# Side-chain replacements in a nanobody against a thioredoxin-like protein

The target is a thioredoxin-like fold domain-containing protein from Chloroflexota.

Target sequence: MSEIQVLLVSSFGCKPCQRVKERLQQLRAVFPELRVEEVDLGSEEGTALALRYRLAALPGIVINGRMALVGDVPEALLRQELEAARRVQAR

Starting nanobody, numbered sequentially along the chain: QVQLVESGGGLVQPGGRLRLSCAASGFIFSFIPMQWYRQSPGTERELVAAISPFNGDTDYGDSVKGRFTISRDNAKTTVYLEMNSLKPEDTATYYCSAVQGKRNYWGRGTQVTVSS

Structure prediction before any mutation:
Amino acid sequence: MSEIQVLLVSSFGCKPCQRVKERLQQLRAVFPELRVEEVDLGSEEGTALALRYRLAALPGIVINGRMALVGDVPEALLRQELEAARRVQAR
Amino acid sequence: QVQLVESGGGLVQPGGRLRLSCAASGFIFSFIPMQWYRQSPGTERELVAAISPFNGDTDYGDSVKGRFTISRDNAKTTVYLEMNSLKPEDTATYYCSAVQGKRNYWGRGTQVTVSS
Repeated sequence: MSEIQVLLVSSFGCKPCQRVKERLQQLRAVFPELRVEEVDLGSEEGTALALRYRLAALPGIVINGRMALVGDVPEALLRQELEAARRVQAR
Repeated sequence: QVQLVESGGGLVQPGGRLRLSCAASGFIFSFIPMQWYRQSPGTERELVAAISPFNGDTDYGDSVKGRFTISRDNAKTTVYLEMNSLKPEDTATYYCSAVQGKRNYWGRGTQVTVSS
């Protein structure tokens, strides 16, 4: 089964980051192939992602290596992007 | 190297105001959460205010909400704490902190004394 890899670029004390993380955890019930990893903005990887994509808000939501969404993204948009990622992998 | 230098502390009467500054270097300033803590002798450091990277969301300790304002100036790589309606219980050493990962970096502190 092909996994959908999500990197959540976040920072200590980021309340929108916590809300998006919770929404992604709930979406695992619909997307069992979903894997979520937090990446700290101040880490080498997080900084590289933020510079590469000119990130200007938290969280950054990278799906399968592409910056897909930014900010306090509601569940409906997360689901829409995960459904799109699932369709690409099925092809 | 991360360096944090606080300034602006001093002696002020109750009801007065002060503005603290923290000059920061050694990191990409806009990517770093910045915080103010304070500590009185015999107590643990307590969080006073925090400001996030980028959009600058703020958070405050309950005892200072409505009286203190944290802000940042990316051009000067500086974090501020505007302190209004000061009370004797605000007397403490105030520390600037930068958070990278789960690690806090600290300045040397600046003393604030609120007394008649």

All structures and outcomes described here are computed rather than measured, and real binding may differ.

## Round 1: P33A+P53D

In summary, P33A+P53D is a predicted setback. Pro33, in the binder's CDR1, grazes target Ser11 and Phe12, while Pro53, in CDR2, rests against target Ser11, Leu41 and Leu58. The variant cannot be placed reliably on the target. A charge beside two leucines is a plausible cause, but losing either rigid proline could also matter.

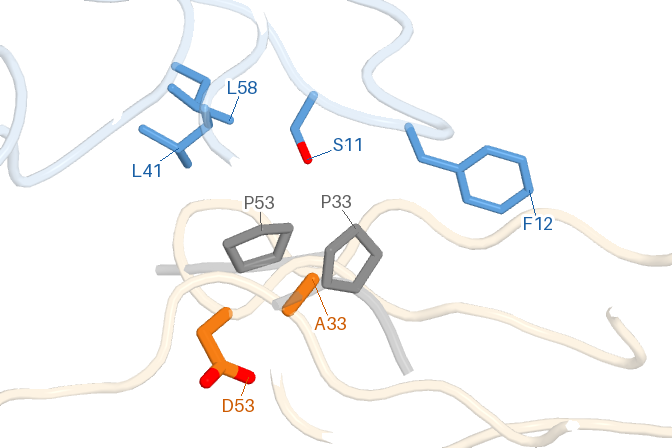
P33A+P53D near target Ser11, Phe12, Leu41 and Leu58, with old side chains gray, new ones orange and target residues blue. Throughout, dashed lines are the polar contacts of just the one model drawn; some don't hold up in repeat predictions, and the text doesn't count them.

## Round 2: F31T

Carrying F31T, the nanobody is expected to be a weaker binder than the current lead, still the starting design. Phe31 of CDR1 covers a largely nonpolar patch formed by target Leu41 and the helical residues Thr47, Ala50 and Leu51. Threonine is presumably too short and polar to cover it, and no dependable binding mode emerges.

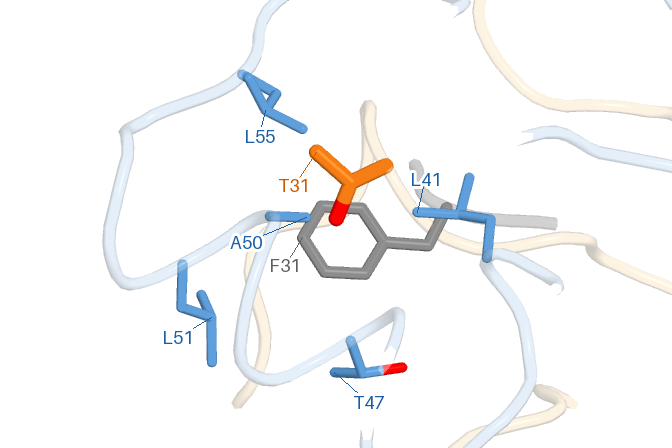
F31T beside target Leu41, Thr47, Ala50, Leu51 and Leu55.

## Round 3: F31H

The binder with F31H is predicted to be a weaker hit than the current lead, and its position on the target is uncertain. Histidine keeps a flat ring but is smaller and more polar than phenylalanine. The patch around target Leu41 and Leu51 therefore seems to need more than aromaticity.

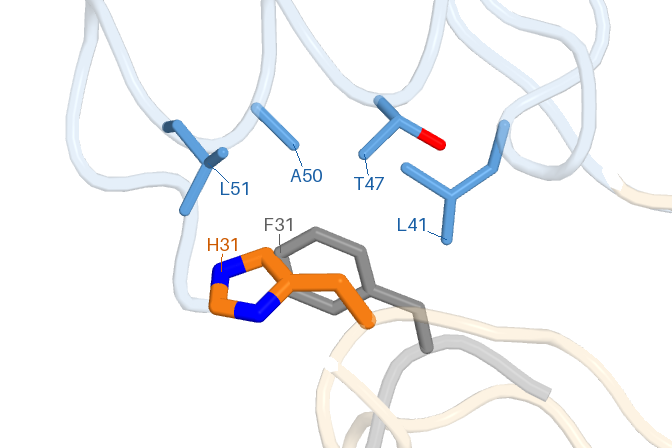
F31H beside target Leu41, Thr47, Ala50 and Leu51.

## Round 4: F31P+P33A

F31P+P33A is expected to weaken binding, and it yields no trustworthy complex. Proline lacks the reach of the binder's Phe31, and both replacements may reshape the CDR1 backbone. The result fits a need for nonpolar bulk at position 31, although the two effects cannot be separated.

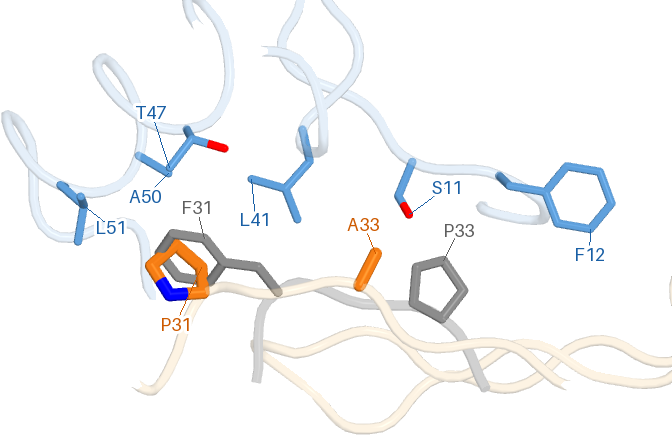
F31P+P33A near target Ser11, Phe12, Leu41, Thr47, Ala50 and Leu51.

## Round 5: G101D

G101D amounts to a predicted improvement and becomes the current lead. Gly101 of CDR3 hydrogen-bonds through its backbone to Asp40, on a target strand. Aspartate keeps that bond and adds side-chain contact with target Ser43. It also brings a negative charge close to that of Asp40, so the added contact, or a less flexible backbone, apparently outweighs any repulsion.

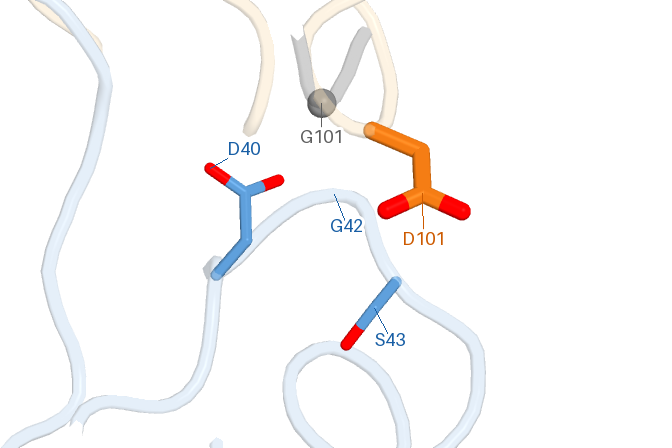
G101D with target Asp40, Gly42 and Ser43.

## Round 6: F54V

Carrying F54V, the nanobody is predicted to be a weaker binder than the current lead. Phe54 of CDR2 lies against a hydrophobic loop surface made of target Leu41, Leu55, Ala56, Ala57 and Leu58. With valine, no convincing arrangement is found. Although nonpolar, its short, β-branched side chain may not reach far enough.

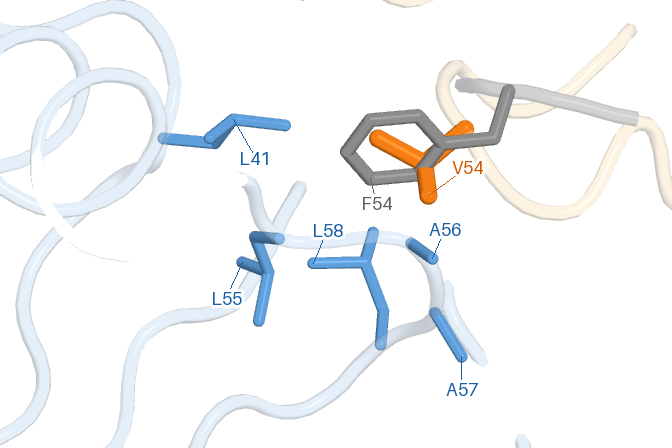
F54V facing target Leu41 and Leu55 to Leu58.

## Round 7: D59N+D101Y

The binder with D59N+D101Y is computed to be a weaker hit than the current lead and cannot be positioned with confidence. Asparagine removes the charge that lets Asp59 of CDR2 form a salt bridge with target Lys15. Tyrosine puts a bulky ring where the binder's Asp101 meets target Asp40 and Ser43. Either could be responsible.

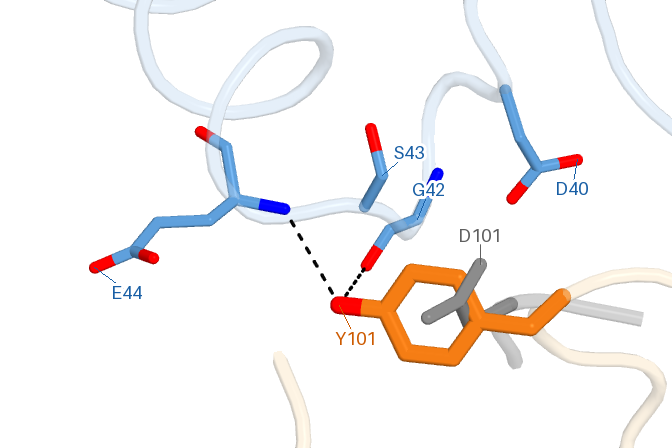
D101Y near target Asp40, Gly42, Ser43 and Glu44.

## Round 8: S30R+F54L

S30R+F54L is predicted to improve binding greatly and becomes the current lead. In CDR1, Ser30 has no stable target contact, whereas Arg30 just reaches target Leu51. Leu54 retains the phenylalanine's contacts with target Leu41, Ala56, Ala57 and Leu58, though not with Leu55 in this model.

The surrounding interface also shifts. Binder Asn55 now lies against target Leu58 and hydrogen-bonds to its backbone, and binder Pro33 settles onto target Phe12. Meanwhile, binder Ile28 and Val99 lose their packing with target Leu51 and Phe12, respectively. The smaller leucine may let CDR2 sit more snugly, but the gain belongs to the pair.

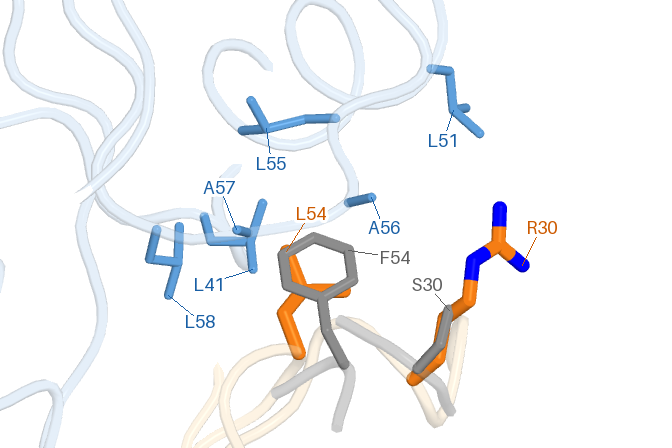
S30R+F54L with target Leu41, Leu51 and Leu55 to Leu58.

## Round 9: F31T+N55G

The predicted result of F31T+N55G is a major setback, with no reliable placement of the binder. Threonine again takes the ring off the target's Leu41 and Leu51 patch, while glycine removes the side chain that engages target Leu58. Since F31T is unfavorable alone, the share owed to N55G is unknown.

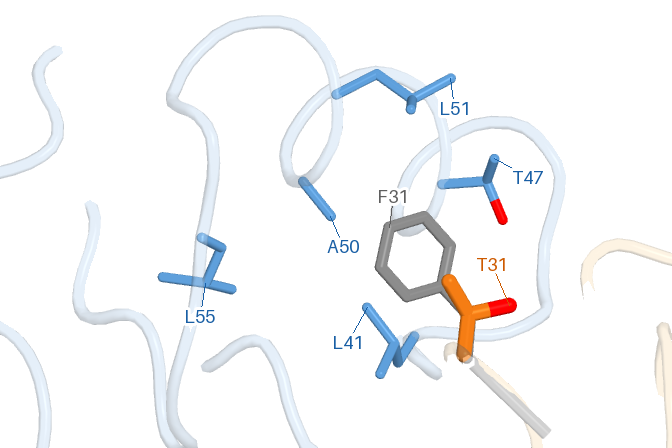
F31T, with the variant laid onto the earlier design's pose, beside target Leu41, Thr47, Ala50, Leu51 and Leu55.

## Round 10: R30A+Q100R

Carrying R30A+Q100R, the nanobody is modelled as a weaker binder than the current lead. Ala30 gives up the arginine's light contact with target Leu51. In CDR3, Gln100 brushes target Asp40 and Gly42, but Arg100 brushes only Gly42 and forms no salt bridge with Asp40. A hydrogen bond from binder Asp57 to the backbone of target Lys15 also disappears, suggesting a small shift of the whole binder.

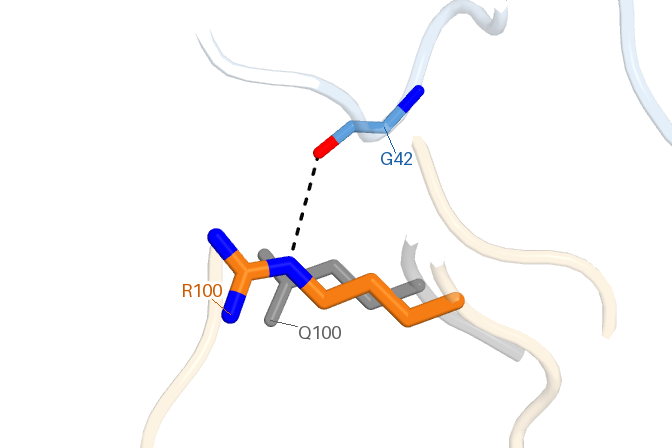
Q100R next to target Gly42.

## Round 11: G56L+N104D

The binder with G56L+N104D is predicted to be a stronger hit and becomes the current lead. Neither position 56 in CDR2 nor position 104 in CDR3 touches the target consistently, before or after replacement. The contacts do not explain the gain, and an effect on loop shape or overall charge is only a conjecture.

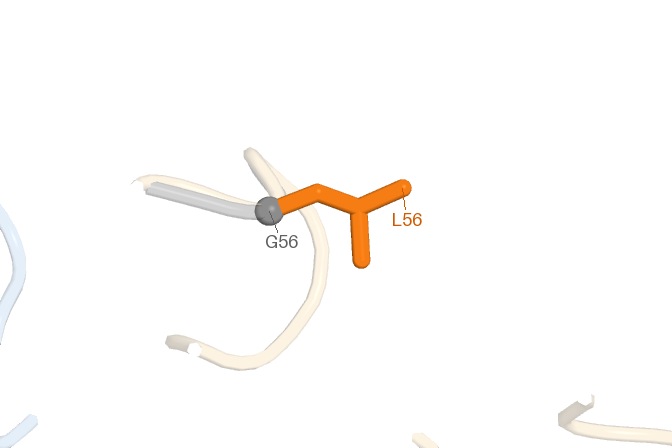
G56L, with no target residue close enough to be drawn.

## Round 12: L54I+N55M

L54I+N55M is expected to weaken binding. In the current lead, Leu54 spans target Leu41 and the whole stretch from Leu55 to Leu58, whereas Ile54 misses Leu55 and Ala57. Met55 touches target Ala57 and Leu58 but loses the asparagine's hydrogen bond. Binder Gln35 also leaves target Phe12, and binder Asp57 and Thr58 lose their hydrogen bonds to target Lys15. Both side-chain shape and polar bonding may therefore matter in CDR2.

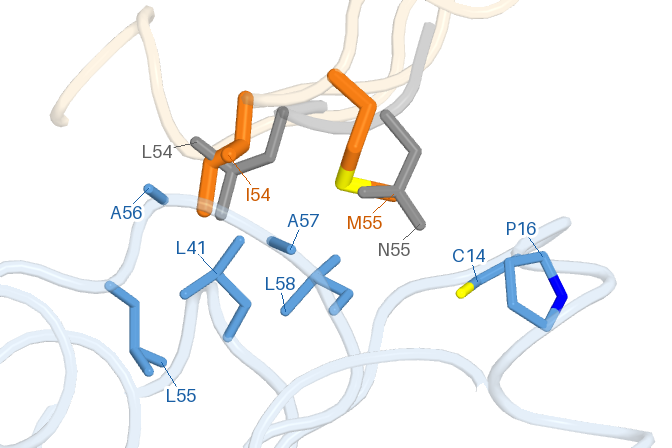
L54I+N55M among target Cys14, Pro16, Leu41 and Leu55 to Leu58.

## Round 13: F31L+Q100L

Overall, F31L+Q100L is a large predicted setback. Leu31 touches the same target residues as Phe31, though perhaps less fully. Leu100 only skims target Gly42 and cannot make the hydrogen bond that Gln100 now forms with that residue's backbone.

Binder Ile28 gains contact with target Leu51, and binder Asp101 trades its contact with target Ser43 for a hydrogen bond between its backbone and that of Gly42. The bond from binder Asp57 to target Lys15 is lost. The new contacts evidently fail to compensate, but neither replacement can be singled out.

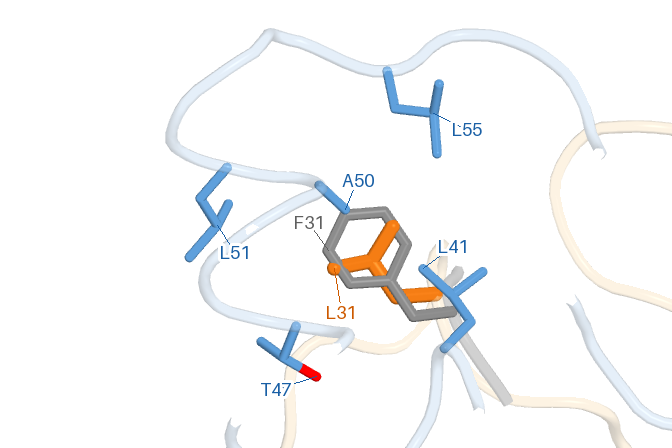
F31L beside target Leu41, Thr47, Ala50, Leu51 and Leu55.

## Round 14: I28M+F31G

Carrying I28M+F31G, the nanobody is expected to be a far weaker binder than the current lead, and no credible complex results. Ile28 of CDR1 only grazes target Thr47 and Leu51, whereas Phe31 covers that patch. Given the earlier single replacements at position 31, removing its side chain is the likelier cause.

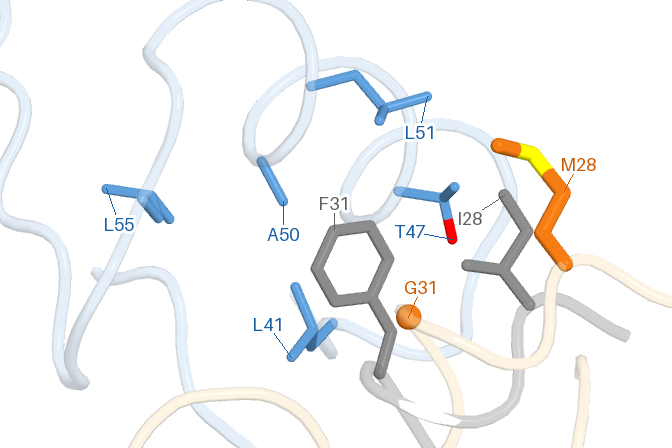
I28M+F31G near target Leu41, Thr47, Ala50, Leu51 and Leu55.

## Round 15: L54F+D101I

The binder with L54F+D101I is predicted to be a much weaker hit than the current lead, with its placement unresolved. Phenylalanine returns extra bulk to the surface around target Leu58, and isoleucine sets a branched hydrocarbon beside the polar target Asp40 and Ser43. Both may fit less well than the residues they replace.

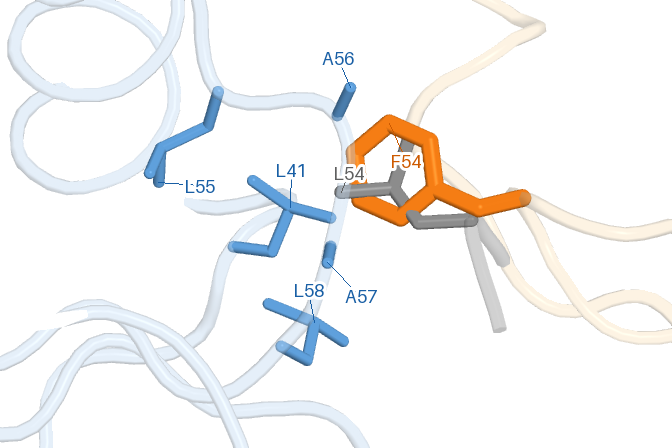
L54F facing target Leu41 and Leu55 to Leu58.

## Round 16: R30S+D101G

R30S+D101G, which restores two starting residues, is expected to weaken binding. Ser30 no longer reaches target Leu51. Gly101 keeps the backbone hydrogen bond to target Asp40 but loses contact with Ser43, and the bond from binder Asp57 to target Lys15 goes too. This agrees with round 5, where aspartate is favored over glycine, but leaves the contribution of Arg30 open.

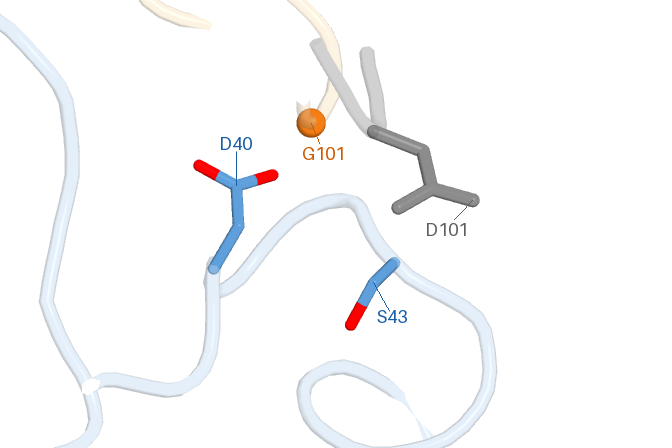
D101G with target Asp40 and Ser43.

## Round 17: P33A+L54F

P33A+L54F is a severe predicted setback. Ala33 still meets target Phe12, and Phe54 touches the same target residues as Leu54, so the contacts do not account for the decline. Proline's rigidity or leucine's closer fit may be what is lost.

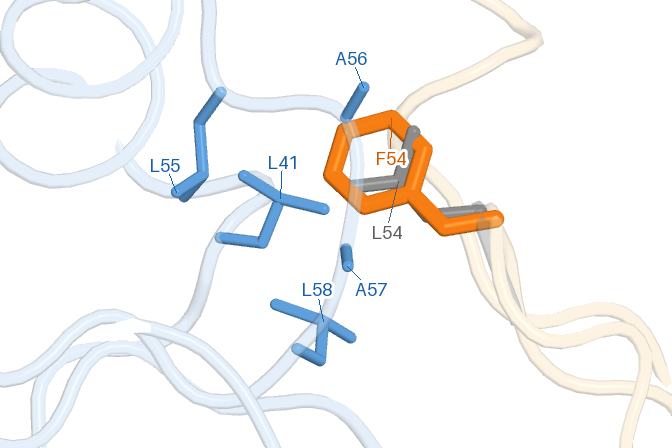
L54F against target Leu41 and Leu55 to Leu58.

## The final design and what the target favors

The best design is the lead from round 11, carrying S30R+F54L+G56L+G101D+N104D. It is predicted to bind far better than the starting nanobody, with moderate confidence in the modelled interface.

Final sequence: QVQLVESGGGLVQPGGRLRLSCAASGFIFRFIPMQWYRQSPGTERELVAAISPLNLDTDYGDSVKGRFTISRDNAKTTVYLEMNSLKPEDTATYYCSAVQDKRDYWGRGTQVTVSS

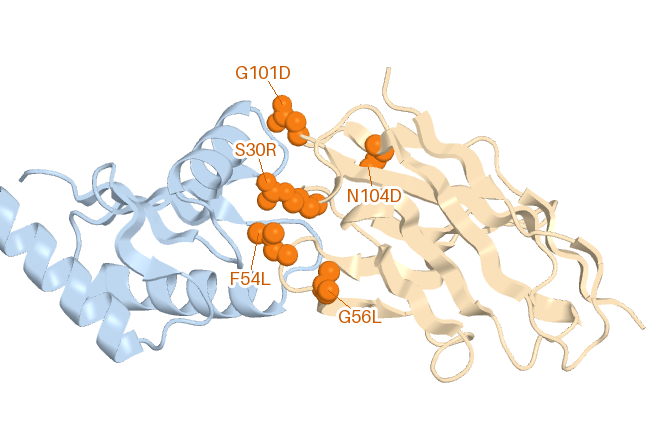
The whole final complex, with the target pale blue, the binder pale orange and side chains that differ from the start as orange spheres.

The predictions favor two hydrophobic anchors flanking target Leu41. Binder position 31 calls for a large nonpolar ring over target Thr47, Ala50 and Leu51, and every variant lacking Phe31 fares worse. At binder position 54, facing target Leu55 to Leu58, the best designs carry leucine, although its advantage over phenylalanine is never isolated. Binder Pro33 and Gln35 against target Phe12, and Pro53 against target Ser11 and Leu41, complete the packing.

Around these anchors, the predictions favor polar residues, often bonding to the target's backbone. Binder Asn55 pairs with target Leu58, Asp57 and Thr58 with Lys15, and Gln100 with Gly42. Binder Asp101 bonds through its own backbone to target Asp40 and rests against Ser43. Arg30, Leu56 and Asp104 belong to the best design, but their individual roles are unclear.

The clearest choices to avoid are small or polar side chains at binder position 31 and valine at 54. On evidence from paired replacements only, the predictions also discourage removing either interface proline, neutralizing Asp59, or placing large hydrophobic residues at binder positions 55, 100 and 101.